The target is a bacterial mRNA interferase.

Target sequence: MNRGDVYWVNLDPTTGSEINKLRPCVLVGATPINQARRTVVVVPLSTSATARPPITISVSCLGKQVTAVCDQIRTVDKSRLKNVAGSLSDKDLNALDDGLRQILCL

Starting minibinder: SSPFFPFPFFKNPRYRKFWRQYLKNIRKIMRILLKYQKLAKANGNGKPTEKQLQELLQELDEADEFQQLFQQLMQALASGGDEEEIERMMRRAS

Backbone model:
Amino acid sequence: MNRGDVYWVNLDPTTGSEINKLRPCVLVGATPINQARRTVVVVPLSTSATARPPITISVSCLGKQVTAVCDQIRTVDKSRLKNVAGSLSDKDLNALDDGLRQILCL
Amino acid sequence: SSPFFPFPFFKNPRYRKFWRQYLKNIRKIMRILLKYQKLAKANGNGKPTEKQLQELLQELDEADEFQQLFQQLMQALASGGDEEEIERMMRRAS
């Protein structure tokens, strides 16, 4: 579970598994933090949203341009992470970090 | 948009204080994650010292406990939970 990895994540708040409610999400925490904790911090990706930086950032993943939805950043339990879907480039991760700094006033 | 995102809280001014505290907690978490990146760059070998890492993990544990309380509250609100229980959880979160 590396920073910049993209996983299919069950974001459903119920405890039951719903097979078709997976969303691609990027991990924003560093690998040692992800390994040491029960939870990870994720930013969901959208295939239909239009990028409007800094709130939504265009990134390359899933064989195309998709949109990182920074204002939906959240903590999720690792048990909700299913299969790896891909990873972001360092350039796209830096753009995501800059967007997150702006919307979170950091 | 995700059903897990707190859309009902955005539209209901009754829960605005709770939403502000949730965002404050997410800011704290993200600040800690970004501090990892700063320390890794500063140390020259690309990673924090073991002591620095343990301090960051401890801060994240404290923030994660608060985040779990918010997740429980969001589940209760989404499922139409008892208003008295929701109010107790909101007081505990503040």
């Amino acid at each position: 579970m590396n920073r910049g990895d993209v996983y299919w994540v069950n974001l459903d708040p119920t405890t039951g598994s719903e097979i078709n409610k997976l969303r691609p999400c990027v991990l924003v925490g560093a690998t040692p933090i992800n390994q040491a904790r029960r939870t990870v911090v994720v930013v969901p990706l959208s295939t239909s949203a239009t990028a409007r930086p800094p709130i939504t950032i265009s990134v390359s993943c899933l064989g195309k341009q998709v949109t990182a939805v920074c204002d939906q950043i959240r903590t999720v339990d690792k048990s909700r992470l299913k299969n790896v879907a891909g990873s972001l480039s360092d350039k796209d991760l830096n753009a995501l970090d800059d967007g997150l700094r702006q919307i979170l006033c950091l | 948009s995700s059903p897990f995102f707190p859309f009902p809280f955005f539209k209901n001014p009754r829960y605005r204080k709770f939403w502000r505290q949730y965002l404050k907690n997410i800011r704290k978490i993200m600040r800690i994650l970004l501090k990892y990146q700063k320390l890794a760059k500063a140390n020259g070998n690309g990673k924090p010292t073991e002591k620095q890492l343990q301090e960051l993990l401890q801060e994240l544990d404290e923030a994660d406990e608060f985040q779990q309380l918010f997740q429980q509250l969001m589940q209760a609100l989404a499922s139409g939970g008892d208003e008295e229980e929701i109010e107790r959880m909101m007081r505990r979160a503040s």

Every structure and binding change described here is a model's prediction, not a measurement.

What happens when the starting binder, our first reference, has loop phenylalanine 4 changed to leucine and first-helix arginine 31 to isoleucine? The pair is predicted to be tolerated, with no real gain, so the reference stays. Leu4 gives up the ring's contacts with target Leu11, Asp12, Pro13 and Arg74, while Ile31 still rests against target Leu106. Binder Ile26 and Arg27 add contacts that may compensate.

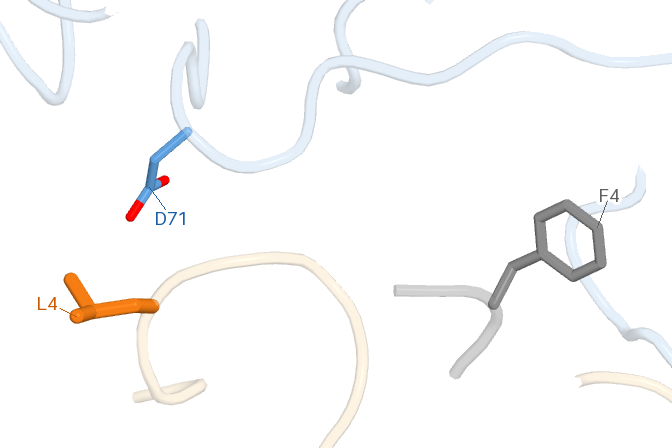
Phenylalanine 4 to leucine near target Asp71, with the old binder overlaid on the new pose, the old side chain gray, the new one orange and target residues blue. Dashes in these pictures mark polar contacts in a single prediction; the text counts only contacts that most of the models share.

What does leucine 57 to alanine do in the binder's second helix? It is predicted to destabilize the complex severely and is discarded. Leu57 lay against target Ile33, Ala36 and Arg37, and the mutant has no reliable pose. A methyl group is probably too small to cover this patch.

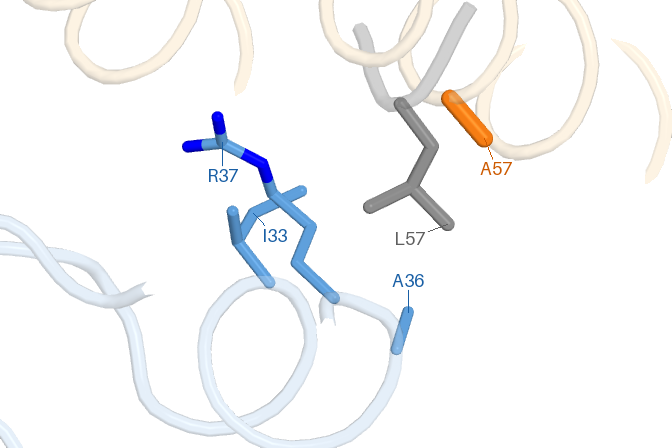
Leucine 57 to alanine, with target Ile33, Ala36 and Arg37.

How does leucine 33 to phenylalanine fare in the first helix? Predicted affinity falls, and leucine is kept. The ring meets the same target residues, Val28, Gly29, Ile33 and Val41, while neighboring binder Leu34 trades target Arg101 for Leu106. The extra bulk may fit poorly, though the contacts show no clear cause.

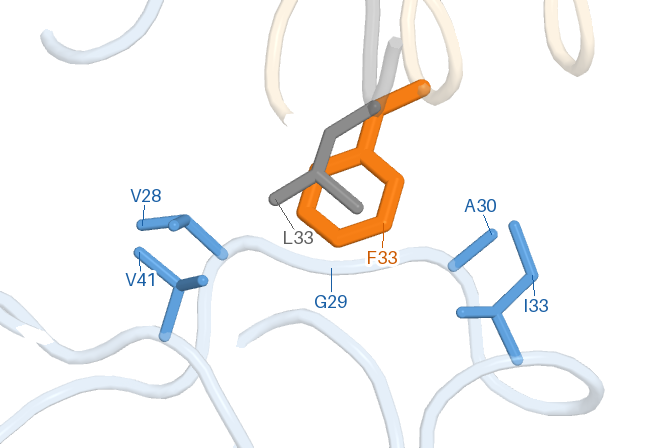
Leucine 33 to phenylalanine, with target Val28, Gly29, Ala30, Ile33 and Val41.

What if loop phenylalanine 7 goes to arginine, along with isoleucine 26 to methionine and leucine 33 to histidine in the first helix? This design is predicted to stabilize the complex and becomes the reference. The pose shifts, and flexible Met26 lies along target Ile73, Arg74 and Thr75, whereas isoleucine touched Leu104. His33 leaves target Val28 but hydrogen-bonds to the Ala30 backbone, which neither leucine nor phenylalanine can do with its side chain. Position 7 has no lasting contact before or after. No single mutation can be credited.

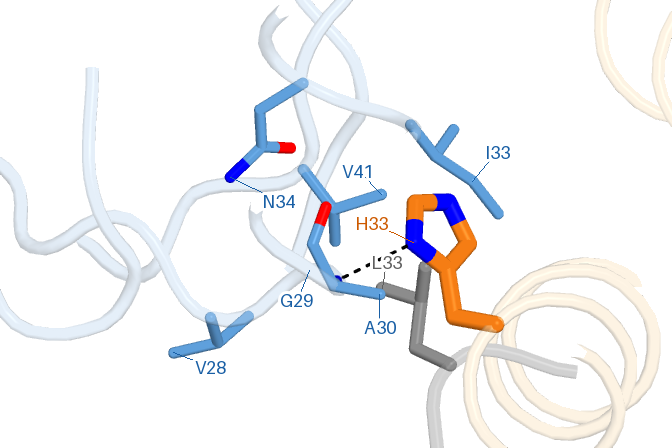
Leucine 33 to histidine, with target Val28, Gly29, Ala30, Ile33, Asn34 and Val41.

Where do phenylalanine 4 to isoleucine and arginine 31 to lysine leave the binder? Predicted affinity holds about level, and neither is adopted. Ile4 keeps target Arg74 and exchanges Gln72 for Leu11. Lys31 still touches target Leu106 but lacks arginine's hydrogen bond to the Cys105 backbone. Binder Arg27 takes up that bond and Arg7 pairs with target Asp71, perhaps balancing the loss.

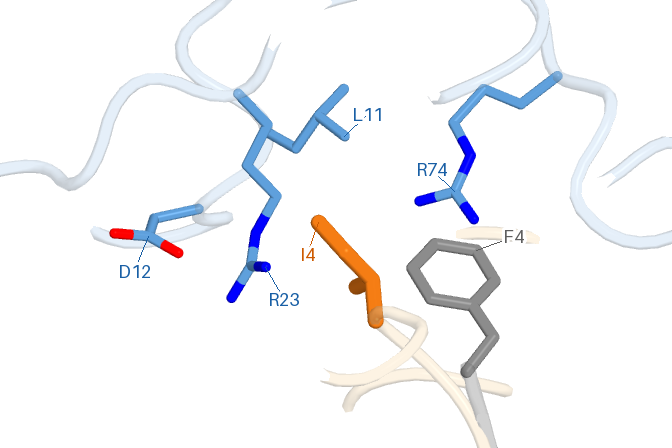
Phenylalanine 4 to isoleucine, old binder overlaid, with target Leu11, Asp12, Arg23 and Arg74.

What comes of phenylalanine 5 to tyrosine in the loop? It is predicted to be tolerated without benefit, so phenylalanine remains. Phe5 has no persistent target contact in this reference, and Tyr5 only grazes target Gln72 and Arg74. The added hydroxyl appears to find no partner.

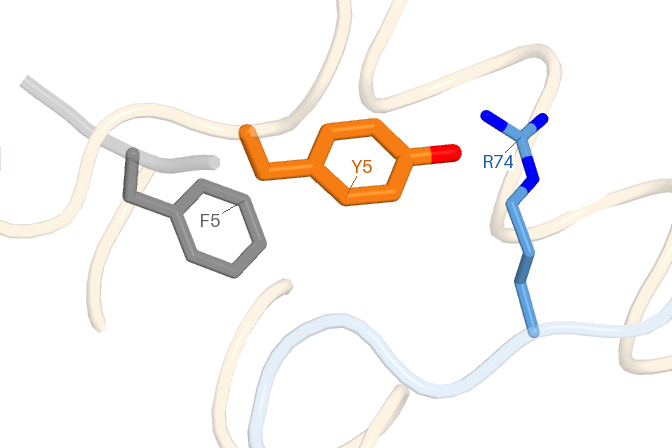
Phenylalanine 5 to tyrosine, with target Arg74.

What is the effect of loop serine 2 to asparagine with first-helix leucine 34 to glutamine? The design is superior by the score and becomes the reference. Asn2 brushes target Gln72 as serine did, and Gln34 touches target Leu106 as leucine did, so that contact does not require a hydrophobic residue. Binder Met30 gains target Gly29 and Leu60 gains Ile33, while His33 loses Val41. These small shifts do not clearly explain the gain.

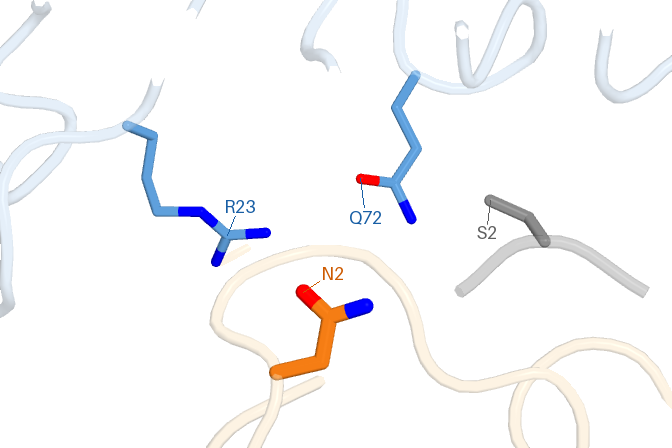
Serine 2 to asparagine, old binder overlaid, with target Arg23 and Gln72.

How does the complex respond to proline 3 to glycine in the binder's loop? The mutation is predicted to be advantageous and joins the reference. Pro3 only skimmed target Arg23, whereas Gly3 forms a backbone hydrogen bond with target Arg74. Binder Asn2 now bonds to target Arg23 through its backbone, Arg7 settles against target Asp71, and Tyr22 bonds to the Asp71 backbone. Removing proline's rigid ring probably lets the loop follow the target's surface.

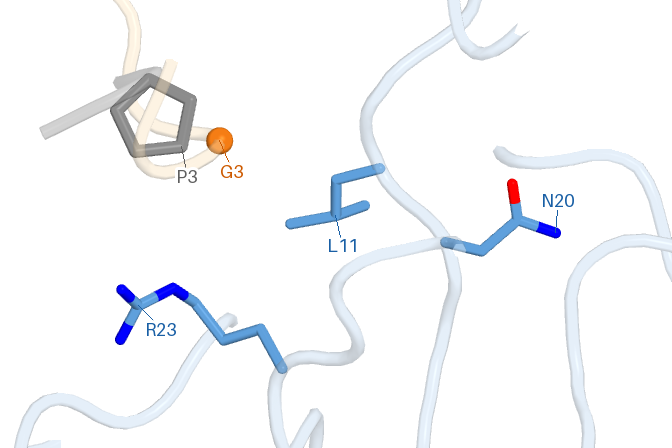
Proline 3 to glycine, with target Leu11, Asn20 and Arg23.

What follows when phenylalanine 5 to tyrosine is paired with glutamine 67 to serine in the second helix? Predicted affinity drops, and both are set aside. Tyr5 keeps the contacts Phe5 now makes with target Gln72 and Arg74. Short Ser67 hydrogen-bonds to target Thr75 where glutamine lay against it, and binder Tyr22 loses its bonds to the target's Asp71 and Gln72 backbone. Tyrosine's neutrality in an earlier reference casts suspicion on serine, without settling the matter.

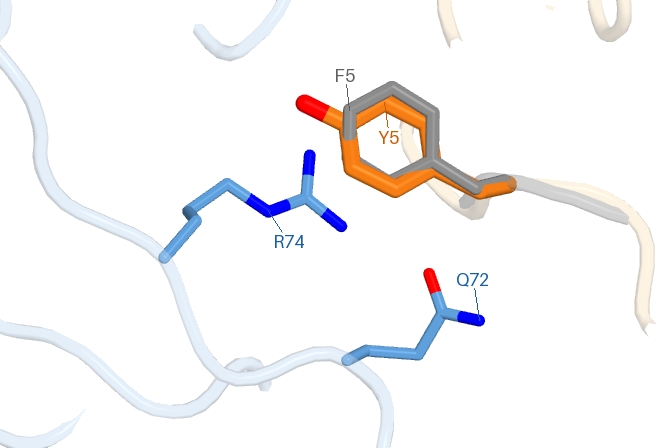
Phenylalanine 5 to tyrosine, with target Gln72 and Arg74.

And if glutamine 67 to serine comes with leucine 57 to valine in the same helix? The result is inferior by the score and is not kept. Leu57 pressed against target Arg37 and made a backbone hydrogen bond with it, but the shorter valine hardly reaches it. Ser67 again bonds to target Thr75, and binder Tyr22 loses the same bonds. Either shortened side chain could be responsible.

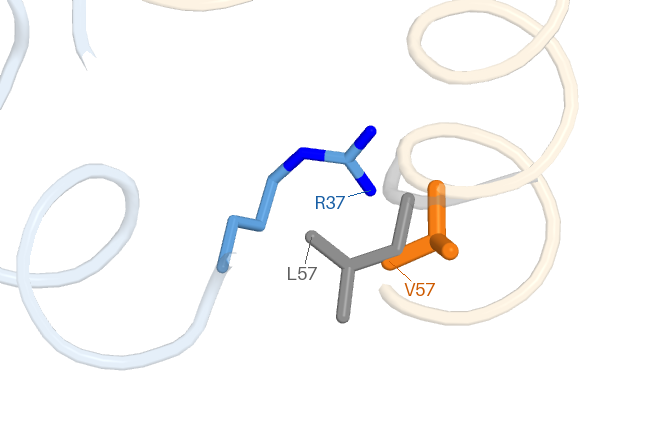
Leucine 57 to valine, with target Arg37.

What does isoleucine 29 to valine do in the first helix? It is predicted to be damaging, so isoleucine stays. Both residues make only glancing contact with target Val41 and Thr75. Yet binder Tyr22 loses its bonds to the target's Asp71 and Gln72 backbone, and Gln68 its bond to the Thr75 backbone. The missing methyl group may act indirectly, by changing how the helices sit.

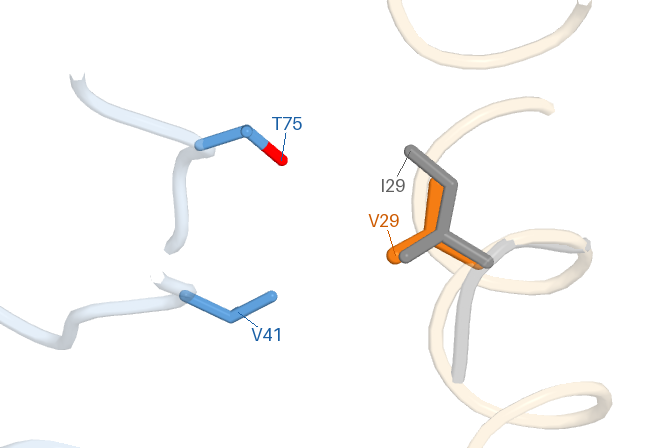
Isoleucine 29 to valine, with target Val41 and Thr75.

How does the loop take asparagine 2 to proline, glycine 3 to leucine and arginine 7 to proline? Predicted affinity falls steeply, and the reference stands. The backbone bonds from position 2 to target Arg23 and from position 3 to target Arg74 disappear, as does Arg7's salt bridge with target Asp71. Leu3 touches target Gln72, but neither proline holds a contact. Prolines restrict the backbone and lack an amide hydrogen, which probably suits this loop poorly.

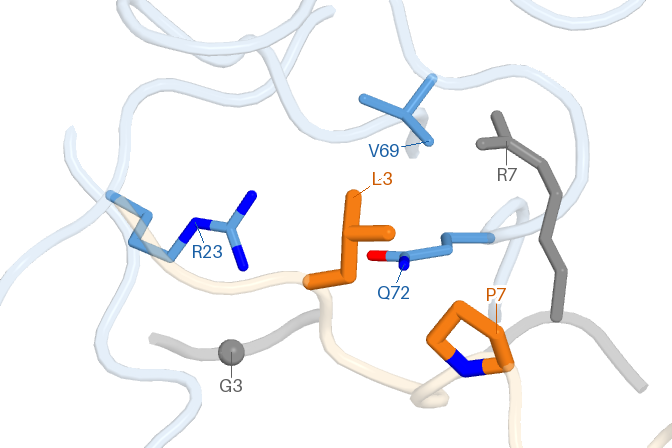
Glycine 3 to leucine and arginine 7 to proline, old binder overlaid, with target Arg23, Val69 and Gln72.

What about tryptophan 19 to histidine in the first helix? It is predicted to destabilize the complex and is dropped. His19 preserves the contact with target Asp71 and adds a hydrogen bond to its backbone. However, binder Gly3 and Phe5 lose target Arg74, and Phe4 loses Val69. The larger ring may help hold the loop in place.

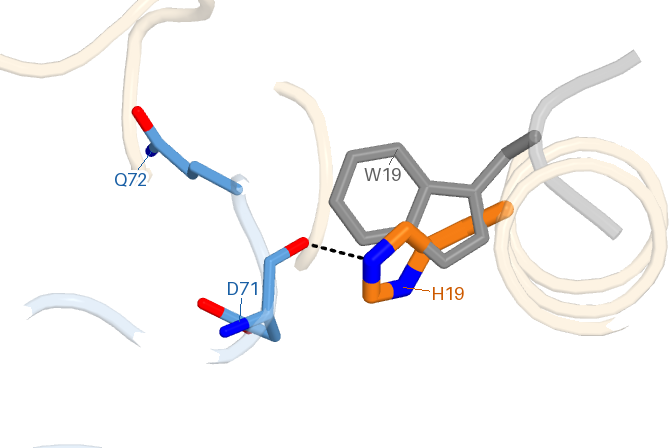
Tryptophan 19 to histidine, with target Asp71 and Gln72.

What results from loop arginine 7 to leucine together with leucine 57 to valine? The pair is predicted to be highly damaging and is rejected. Uncharged Leu7 cannot form the salt bridge with target Asp71, and binder Asn2 and Gly3 lose their backbone bonds. Val57 again scarcely meets target Arg37. Separate anchors seem to loosen at once, and their shares cannot be told apart.

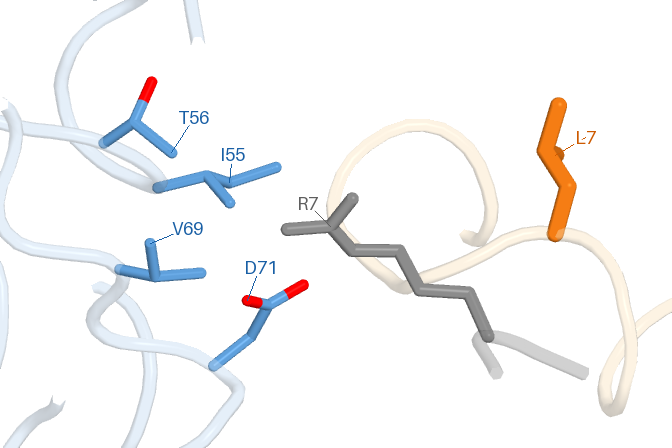
Arginine 7 to leucine, with target Ile55, Thr56, Val69 and Asp71.

How does methionine 74 to leucine play out in the binder's second helix? Predicted affinity is essentially unchanged, and methionine is retained. Neither side chain stays in contact with the target, which probably explains why a similar hydrophobic residue serves equally well.

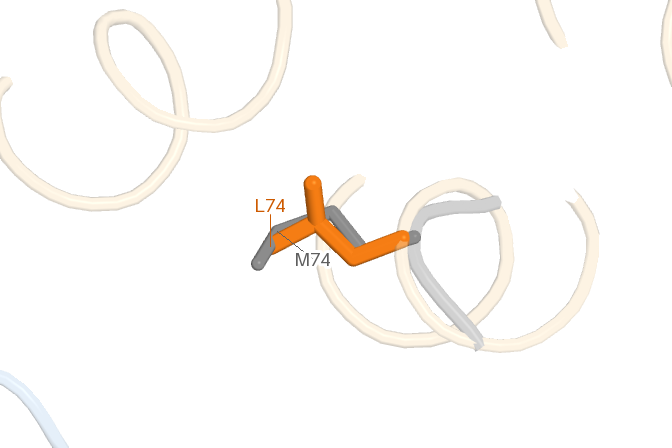
Methionine 74 to leucine, with no target residue close enough to draw.

What happens with first-helix tyrosine 22 to aspartate, plus leucine 60 to histidine and glutamine 71 to arginine in the second helix? The design is far inferior by the score and is discarded. Short Asp22 loses tyrosine's hydrogen bonds to the target backbone at Asp71, Gln72 and Ile73. His60 still touches target Ile33 and Arg37 but loses the backbone bond to the latter. Binder Gln71 lay against target Arg74 and bonded to the Thr75 backbone, whereas Arg71 brings a like charge close to Arg74. Each could contribute.

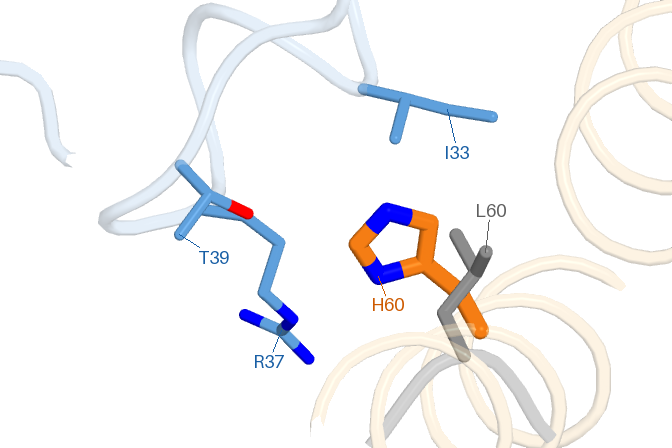
Leucine 60 to histidine, with target Ile33, Arg37 and Thr39.

How do phenylalanine 5 to tyrosine, first-helix lysine 38 to arginine and second-helix leucine 53 to phenylalanine fare together? Predicted affinity declines, and none is carried forward. Phe53 reaches target Pro32, Ile33 and Ala36, where leucine had no stable contact, while position 38 remains unengaged. Tyr5 keeps target Arg74 but loses the backbone bond to Gln72, and binder Tyr22 loses its Asp71 and Gln72 bonds. The added packing apparently does not make up for this.

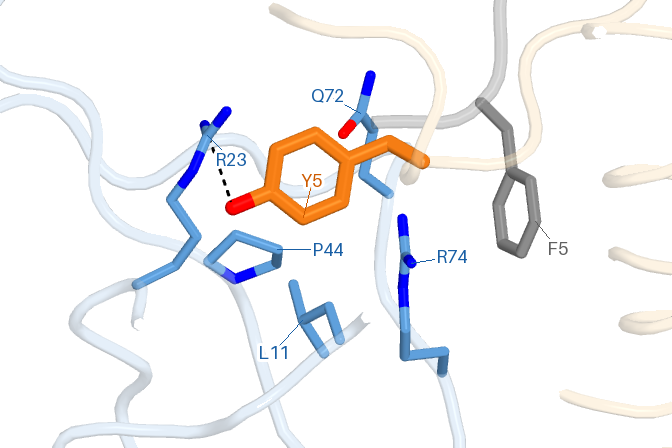
Phenylalanine 5 to tyrosine, with target Leu11, Arg23, Pro44, Gln72 and Arg74.

What if arginine 7 to leucine is combined with glutamine 71 to arginine? The combination is predicted to destabilize the complex greatly, so the reference holds. Leu7 again forfeits the salt bridge with target Asp71. Binder Arg71 hydrogen-bonds to target Thr75 but gives up glutamine's contacts with Arg74 and the Thr75 backbone. Every design that replaces Arg7 fares much worse, suggesting that its charge matters, although it is never changed alone.

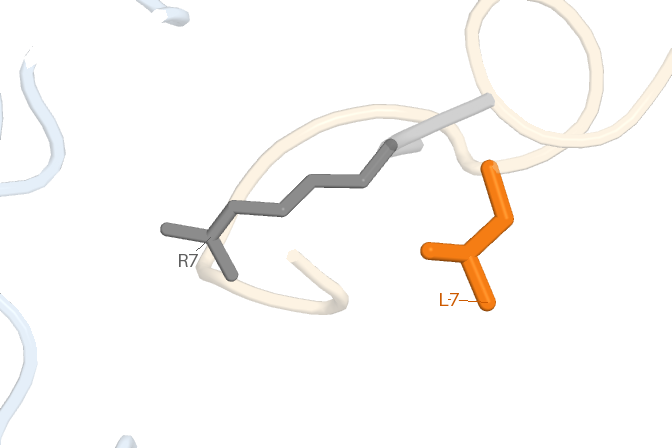
Arginine 7 to leucine, old binder overlaid, with no target residue close enough to draw.

The best design overall is the one completed by proline 3 to glycine. It carries Asn2, Gly3, Arg7, Met26, His33 and Gln34, has a confidently modelled interface and is far superior to the start by the score.

Final sequence: SNGFFPRPFFKNPRYRKFWRQYLKNMRKIMRIHQKYQKLAKANGNGKPTEKQLQELLQELDEADEFQQLFQQLMQALASGGDEEEIERMMRRAS

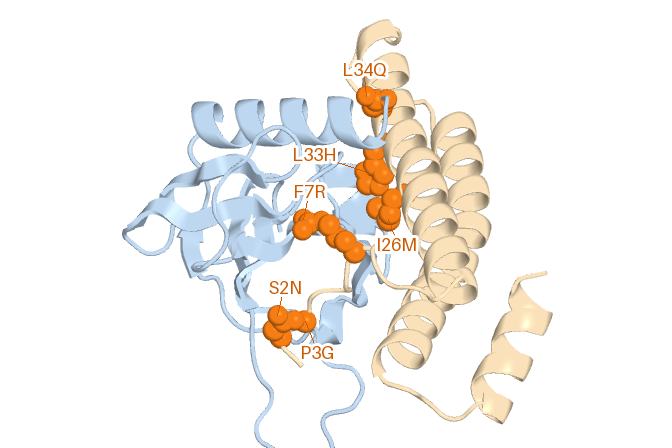
The final complex, with the target pale blue, the binder pale orange and side chains that differ from the start as orange spheres.

The predictions favor a binder that hydrogen-bonds extensively to the target's stretch from Asp71 to Thr75. In the binder's loop, they favor flexible Gly3, whose backbone bonds to target Arg74, and positively charged Arg7 opposite Asp71. In the first helix, they favor bulky Trp19, Tyr22 reaching the target backbone, and isoleucine at 29. Long, nonpolar Met26 and Met30 cover target Ile73 and its surroundings, and His33 offers a polar ring to the Ala30 backbone. In the second helix, Leu57 and Leu60 pack at target Arg37 while Asp61 pairs with its charge, and neutral Gln67, Gln68 and Gln71 gather around target Thr75.

The predictions argue against shrinking binder positions 19, 29 or 57 and against phenylalanine at 33. Less certainly, since these mutations come in groups, they disfavor added loop prolines, losing Arg7 or Tyr22, serine at 67, and a positive charge at 71, next to target Arg74. A new contact is seldom favored when it comes at the cost of Tyr22's hydrogen bonds or the loop's hold on the target.